The surface that this nanobody covers on its target, a toluene monooxygenase protein from Pseudonocardiaceae, is made of strands and their neighbouring loops. It offers leucine and proline side chains for packing, and exposed backbone for hydrogen bonds. Every structure and outcome described here is computed by a predictive model, and none has been tested experimentally.

Target sequence: MTDVTHEPQLVPLNGIFADDYSQLLIPVMSDDTLAVVAEKIAHHSEGKRVRKRDKAKVVYHEGRKVPMHLTVAEAGIGPLDHVRVDYED

Starting nanobody: EVQLVESGGGLVQPGGSLRLSCAASGRTDSINILGWYRQAPGKGRELVAGIKRSSPNTGYADSVKGRFTISRDNAKNTLYLQMNSLRPEDTAVYYCAFLVYGTPGPRIRSPKYWGQGTLVTVSS

Backbone model:
Amino acid sequence: MTDVTHEPQLVPLNGIFADDYSQLLIPVMSDDTLAVVAEKIAHHSEGKRVRKRDKAKVVYHEGRKVPMHLTVAEAGIGPLDHVRVDYED
Amino acid sequence: EVQLVESGGGLVQPGGSLRLSCAASGRTDSINILGWYRQAPGKGRELVAGIKRSSPNTGYADSVKGRFTISRDNAKNTLYLQMNSLRPEDTAVYYCAFLVYGTPGPRIRSPKYWGQGTLVTVSS
Repeated sequence: MTDVTHEPQLVPLNGIFADDYSQLLIPVMSDDTLAVVAEKIAHHSEGKRVRKRDKAKVVYHEGRKVPMHLTVAEAGIGPLDHVRVDYED
Repeated sequence: EVQLVESGGGLVQPGGSLRLSCAASGRTDSINILGWYRQAPGKGRELVAGIKRSSPNTGYADSVKGRFTISRDNAKNTLYLQMNSLRPEDTAVYYCAFLVYGTPGPRIRSPKYWGQGTLVTVSS
């Protein structure tokens, strides 16, 4: 196989930010860091349906906080997985 | 190899409904995720809805959530998109796409093929 397995891949996620009332389909890339993913998910509702706060964001996958420097691929996050982003306490 | 043929587009008034179909043929047994994309004139393709092949998990873009419903018929290898409460901004060419990802590990592929699509025009 030529090089499909080494290219960044589209990973559409079911993302929800803080107290937003619905999950949204958010396209991310396999080489995005979780910091980037958090901003992509928050973008749809921060300062709109969700009050903006002066705090860092954190990402949860399968009920566990994920290190923000990992990429989607390194974190083992796959297409249509549920990902929750919240402000740090 | 998988071949995808979209159908069901047309001209519809605002508030109307359409049901799109995507017939898949070829080696479909490795497909894990099915999705609908759309491309409005002068814009890039956007992912609108996705569904897992083996479970009821679905996802929708904010712009269509509550109005569009993705579904599948595994026996017919057919993907559907029910579009209700259509708006002029839904006007686009709609494409289906299938994702195949490797085992084991987090290997994720974008669709390599885009057919001609099916045109949906929402206009009064």

Numbering runs sequentially along each chain and follows no antibody scheme. At the outset, the binder's I33, K52 and Y101 gather around the target's P79 and L80 loop. Its framework residue L47 rests on target P12 and L25, while its Y60 pairs backbone to backbone with that same L25. In CDR3, binder residues 108 to 110 form hydrogen bonds with target Q9 and L10. Each candidate carries swaps in the binder and is compared with the parent, the best design up to that point.

The first candidate carries G59V, at a CDR2 glycine that grazes target N14, L25 and L80. Engineered into the parent, the swap is predicted to loosen binding. The model can no longer place the binder with confidence. Glycine has no side chain, so a branched valine may need room that the closely approaching target does not leave.

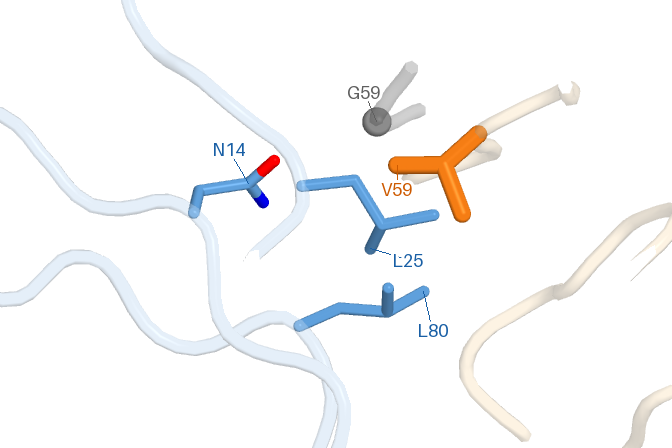
G59V beside target N14, L25 and L80, with the old side chain in gray, the new one in orange and target residues in blue, as in all the close-ups. Dashes in these pictures mark polar contacts in a single prediction; the text counts only contacts that most of the models share.

K112E reverses the charge of a CDR3 residue that has no lasting contact with the target. The predicted result is a neutral change. The glutamate also stays clear of the target, although binder Y101 gains a hydrogen bond to the backbone of target I77 and packs against G78. Charge here seems to matter little, and the parent is retained.

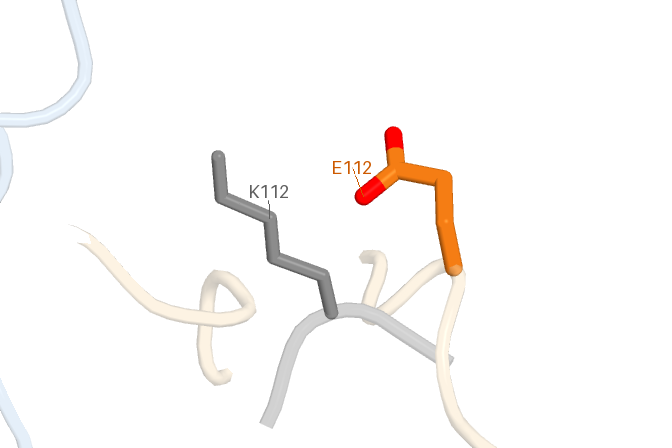
K112E, with the old binder laid onto the new pose and no target residue near enough to draw.

The next candidate pairs G59D with R109M. The glycine lies lightly against target N14, L25 and L80, while the CDR3 arginine packs on target Q9 and bonds to it through its backbone. Predicted affinity declines from that of the parent, and no reliable pose emerges. A carboxylate beside leucines could be costly, as could losing the arginine, but the two effects cannot be separated.

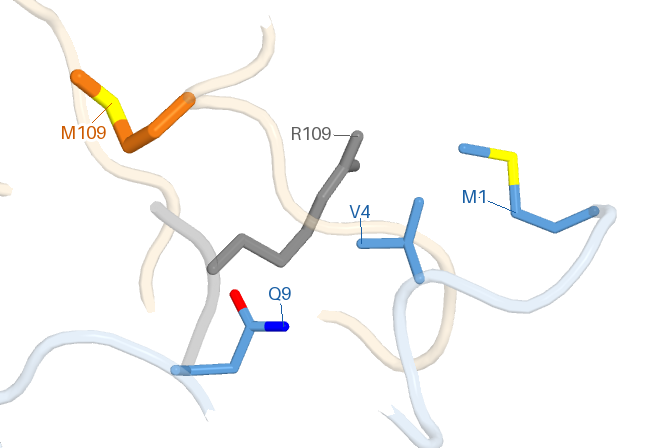
R109M near target M1, V4 and Q9, with the variant laid onto the parent's pose.

G59Y puts an aromatic ring on the glycine that skims target N14, L25 and L80. Computed binding decreases, and the binder's placement becomes uncertain. A tyrosine could in principle pack against leucines, but only if there is a cavity to receive it, and there may be none here.

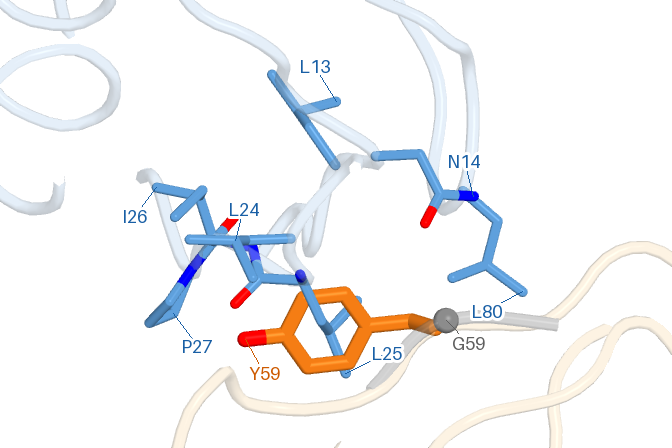
G59Y laid onto the parent's pose, among target residues including N14, L25, P27 and L80.

R109L, made alone, replaces the arginine that lies against target Q9 and shares a backbone hydrogen bond with it. In comparison to the parent, this candidate shows a predicted loss of affinity, with no dependable pose. Leucine has the same backbone groups, so the side chain appears to matter. A long, polar arginine may suit the glutamine and its surroundings better than a hydrophobic replacement.

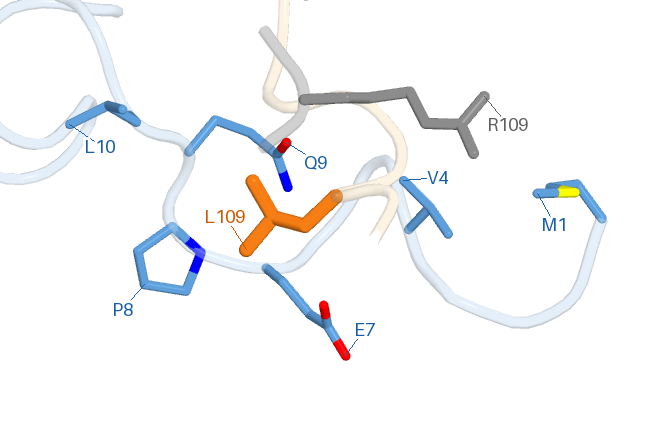
R109L laid onto the parent's pose, near target residues including E7, Q9 and L10.

L99W enlarges a CDR3 residue that only brushes target P12. Introduced into the parent, it preserves modelled binding. The tryptophan packs on target L10, so the site can accommodate a large ring, but the added contact brings no evident benefit. The swap is not carried forward.

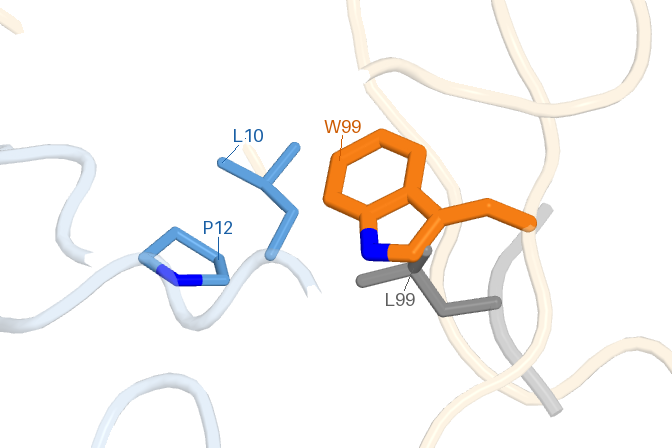
L99W beside target L10 and P12.

G59F and S110L are tried together. The glycine sits at the edge of contact with target N14, L25 and L80, and the CDR3 serine makes a hydrogen bond to the backbone of target L10. The prediction is a setback, and the model settles on no trustworthy arrangement. Crowding at position 59 and loss of the serine hydroxyl are both plausible causes, and this candidate isolates neither.

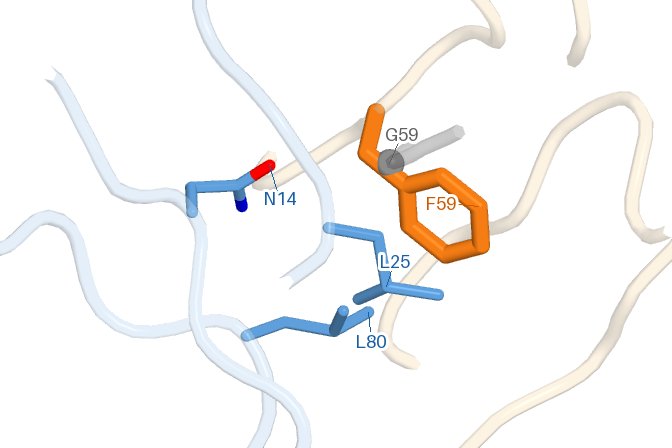
G59F beside target N14, L25 and L80.

G59L offers an aliphatic side chain in place of the glycine that just reaches target N14, L25 and L80. Affinity is expected to fall below the parent's, and again the pose is unresolved. Matching leucine to leucine evidently does not help, which suggests that space matters more here than chemical likeness.

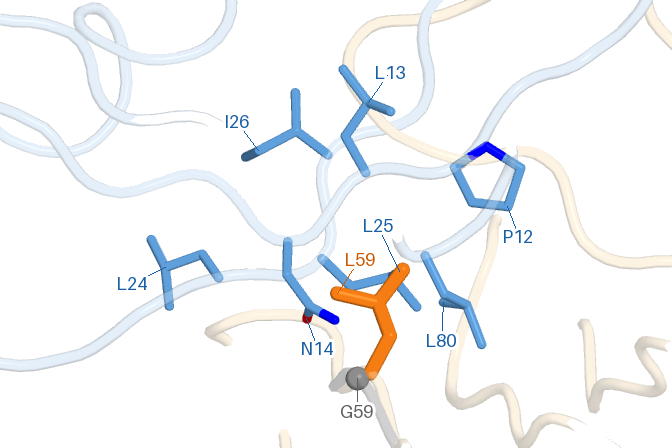
G59L laid onto the parent's pose, among target residues including P12, N14, L25 and L80.

L99G and P106G introduce two glycines into CDR3. The leucine has only a glancing contact with target P12, and the proline has no persistent one. Modelled binding decreases, with no convincing pose. So little direct contact is at stake that a more flexible loop is a reasonable suspect, though either swap could be responsible.

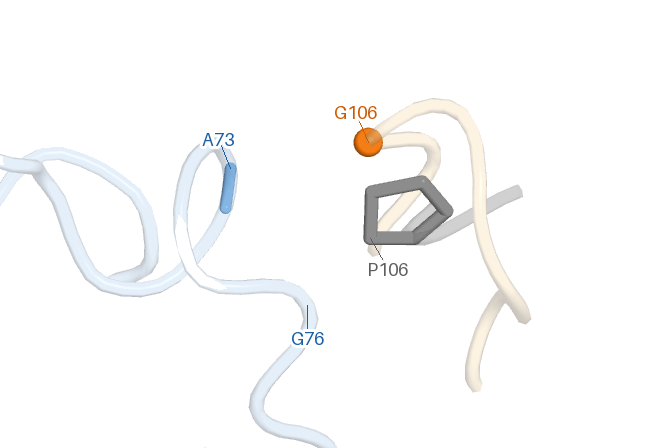
P106G near target A73 and G76, with the variant laid onto the parent's pose.

P111Y replaces another CDR3 proline that makes no regular contact with the target. Relative to the parent, the candidate shows a predicted gain in affinity. The tyrosine packs on target T2, and the pose shifts. Binder N57 now bonds to the backbone of target L80, while binder Y101 and P104 pack on target G78 and G76, respectively. In exchange, binder Y60 loses its backbone pairing with target L25, and binder D62 leaves target L24. The benefit may come from this reseating as much as from the ring itself. This candidate becomes the parent.

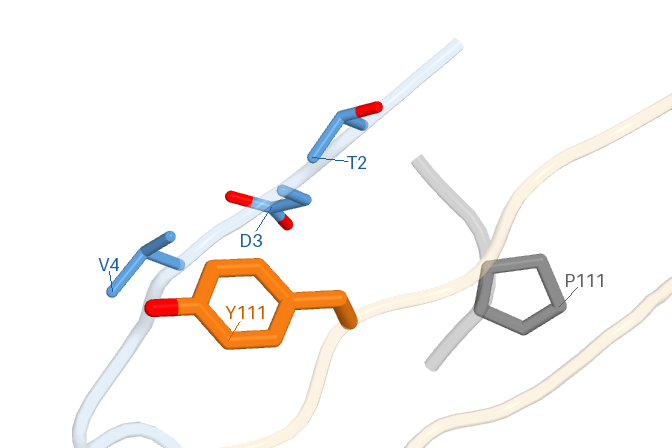
P111Y near target T2, D3 and V4, with the old binder laid onto the new pose.

N57I and T58K alter adjacent CDR2 residues. The asparagine bonds to the backbone of target L80, and the threonine uses its own backbone to bond to target N14. Engineered into the parent, the pair is predicted to tighten binding greatly. The isoleucine packs on target H82, whereas the lysine only skims target N14 and Q23. Binder Y60 regains its pairing with target L25, binder D62 returns to target L24, and binder Y101 bonds to the backbone of target L10. Meanwhile, binder K52 loses a salt bridge with target D81, and Y101 gives up packing on target V11 and G78.

A likely reading is that new hydrophobic packing and better backbone bonding outweigh the losses, although neither swap can be credited alone. Both join P111Y in the new parent.

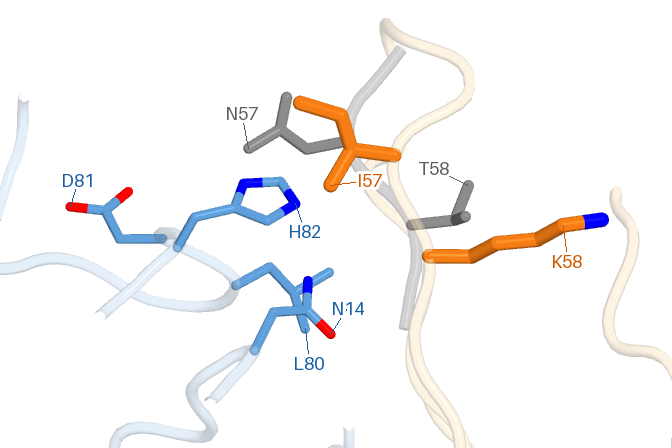
N57I and T58K beside target N14, L80, D81 and H82.

G105F and Y113D change a CDR3 glycine that grazes target A73 and a tyrosine with no sustained target contact. The computed outcome is a large setback. The phenylalanine packs on target T5, the aspartate finds no steady partner, and the pose moves. Binder I108 gains packing on target L10, but binder Y101 loses its hydrogen bond to that residue. Binder P104 leaves target G76, and binder S110 loses a bond to target Q9. One or both swaps may reshape CDR3, trading several established contacts for poorer ones.

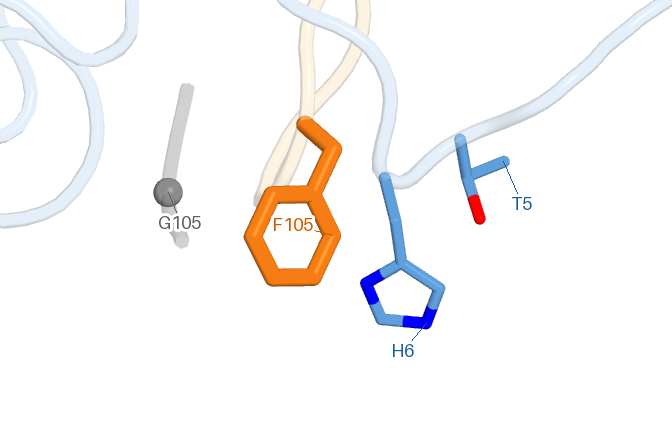
G105F near target T5 and H6, with the old binder laid onto the new pose.

K52A and Y101I both shorten side chains at the interface. The CDR2 lysine rests on target L80, while the CDR3 tyrosine packs on target P79 and bonds to the backbone of target L10. Predicted affinity declines steeply from the parent's, and no credible pose remains. Alanine lacks the lysine's reach, and isoleucine has neither ring nor hydroxyl. The pair probably weakens the hold on the target loop from two sides, in unknown proportions.

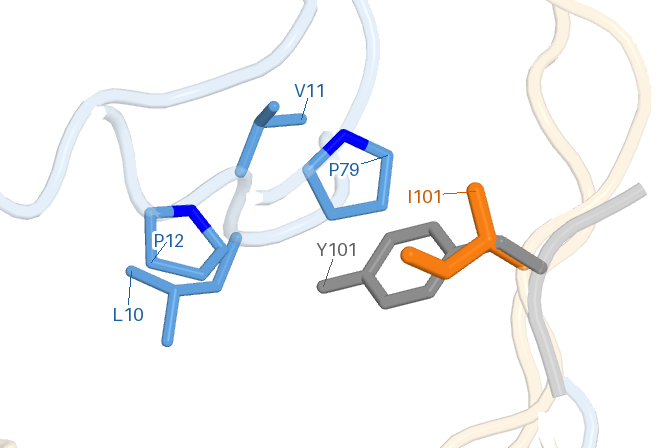
Y101I laid onto the parent's pose, near target L10, V11, P12 and P79.

L34M exchanges one hydrophobic residue for another at a CDR1 position that does not consistently touch the target. The model predicts no real change in binding. Methionine likewise makes no steady contact, and binder L47 loses its packing on target P12 without apparent cost. The parent keeps its leucine.

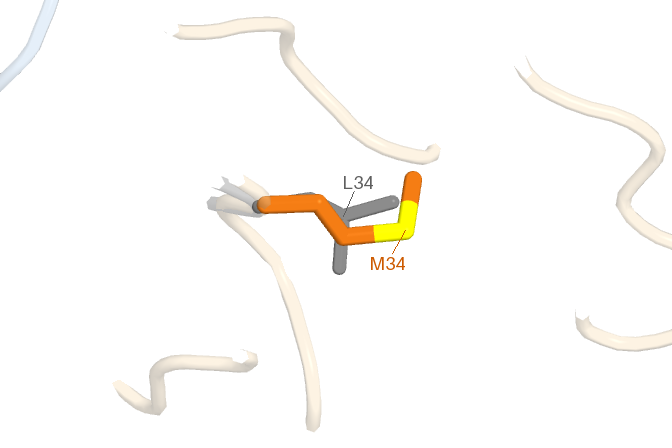
L34M, with no target residue close enough to draw.

G50S adds a small polar side chain to a CDR2 glycine in faint contact with target L25 and L80. Compared with the parent, the candidate is expected to lose affinity. The serine packs on both leucines, so more contact is not necessarily better. Its hydroxyl may be partly buried against groups that cannot form hydrogen bonds, or it may simply crowd them.

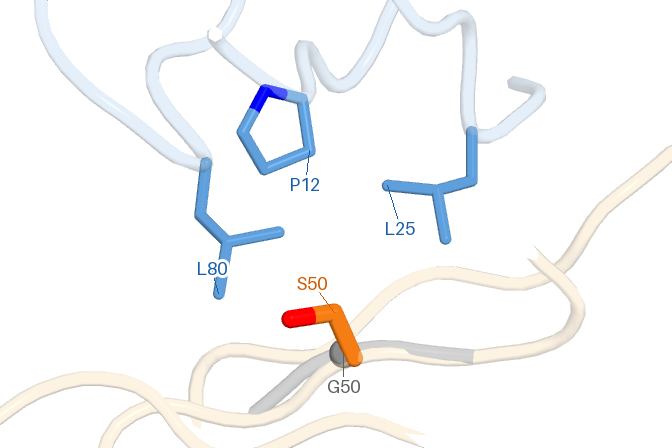
G50S beside target P12, L25 and L80.

L99A trims a CDR3 leucine that, in this parent, has no stable contact with the target. The swap is predicted to tighten binding. Alanine makes no stable contact either, so the contacts do not explain the gain. Nor is there a simple size rule, since tryptophan is neutral here in the starting design and glycine is tested only alongside another swap. L99A is carried into the parent.

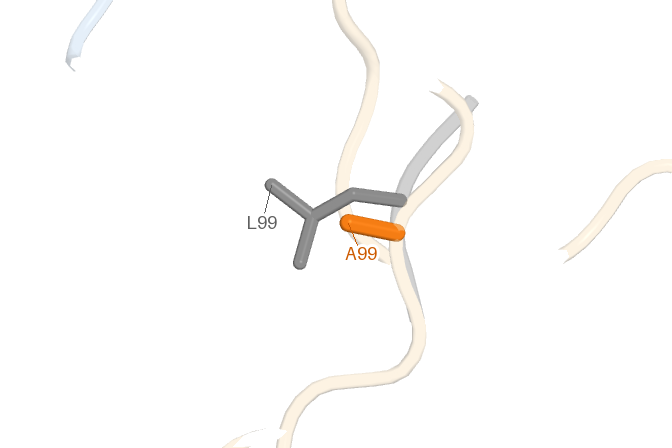
L99A, with no target residue within drawing distance.

P106W places a bulky ring at a CDR3 proline that lightly touches target H6 and A73. The prediction is a setback. The tryptophan finds no lasting partner. Binder Y101 gains packing on target V11, but binder S110 exchanges its hydrogen bonds with target Q9 for simple packing. Proline restricts the backbone, and it may help hold the loop in a shape that permits those bonds.

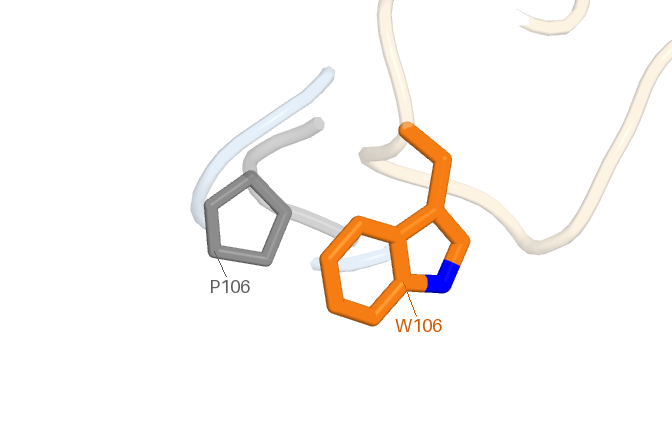
P106W, with the old binder laid onto the new pose and no target residue near enough to show.

G59F is now made alone, at a glycine that in this parent just meets target N14 and L25. Modelled affinity falls far below the parent's, and the binder cannot be confidently positioned. Phenylalanine is thus unfavourable without any accompanying swap. As with every replacement tried here, the likeliest explanation is too little room, perhaps including room for the neighbouring binder Y60 to pair with the target strand.

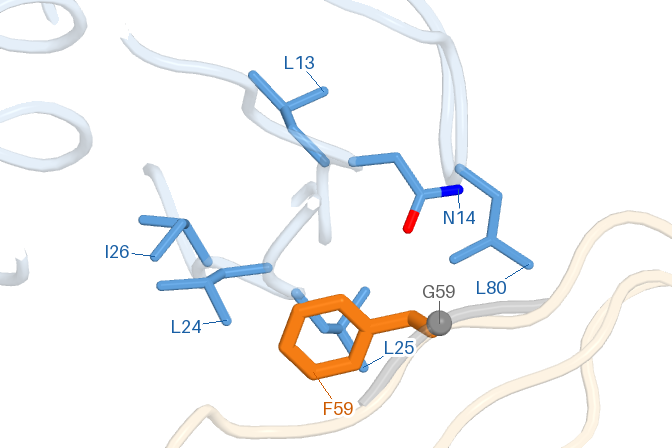
G59F laid onto the parent's pose, among target residues including N14, L24, L25 and L80.

The best design overall carries N57I, T58K, L99A and P111Y. It is predicted to bind far better than the starting nanobody, and its interface is modelled with confidence.

Final nanobody: EVQLVESGGGLVQPGGSLRLSCAASGRTDSINILGWYRQAPGKGRELVAGIKRSSPIKGYADSVKGRFTISRDNAKNTLYLQMNSLRPEDTAVYYCAFAVYGTPGPRIRSYKYWGQGTLVTVSS

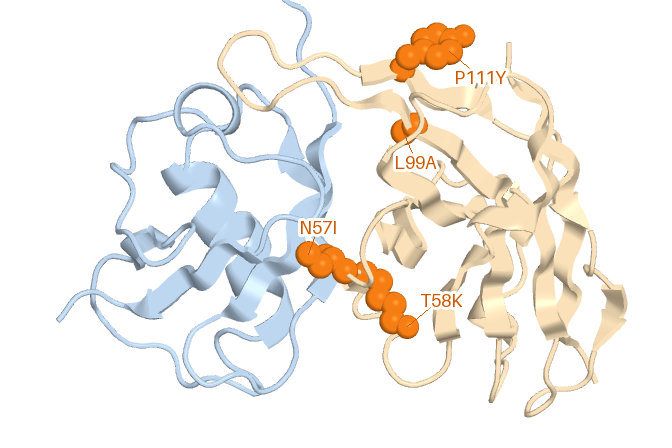
The final complex, with the target in pale blue, the binder in pale orange and the side chains that differ from the start as orange spheres.

Against this target, the predictions favor hydrophobic packing framed by hydrogen bonds to backbone. The target's P79 and L80 loop is held by binder I33, the long side chain of K52 and the ring of Y101, which also bonds to the backbone of target L10. In the framework, binder L47 supplies an aliphatic side chain for target P12, L25 and P27, and binder Y60 pairs with the L25 backbone. The acidic binder D62 packs on target L24 and H44 and forms a salt bridge with target R49, while binder K65 bonds to the backbone of target Q23. In CDR3, P104 lies against target G76 and G78, the I108 backbone bonds to target H6, and the small, polar S110 bonds to target Q9.

The predictions also favor isoleucine and lysine together at binder positions 57 and 58, alanine at 99 and tyrosine at 111. None of these is among the final model's main contacts, so they may act largely through how the binder sits. The models argue for keeping glycine at 50 and especially at 59, and proline at 106, and they prefer arginine to leucine at 109 in the starting design. What they disfavor is adding side chains where the backbone already lies close to the target, shortening K52 and Y101 together, and gaining packing at the expense of CDR3's hydrogen bonds to target Q9 and L10.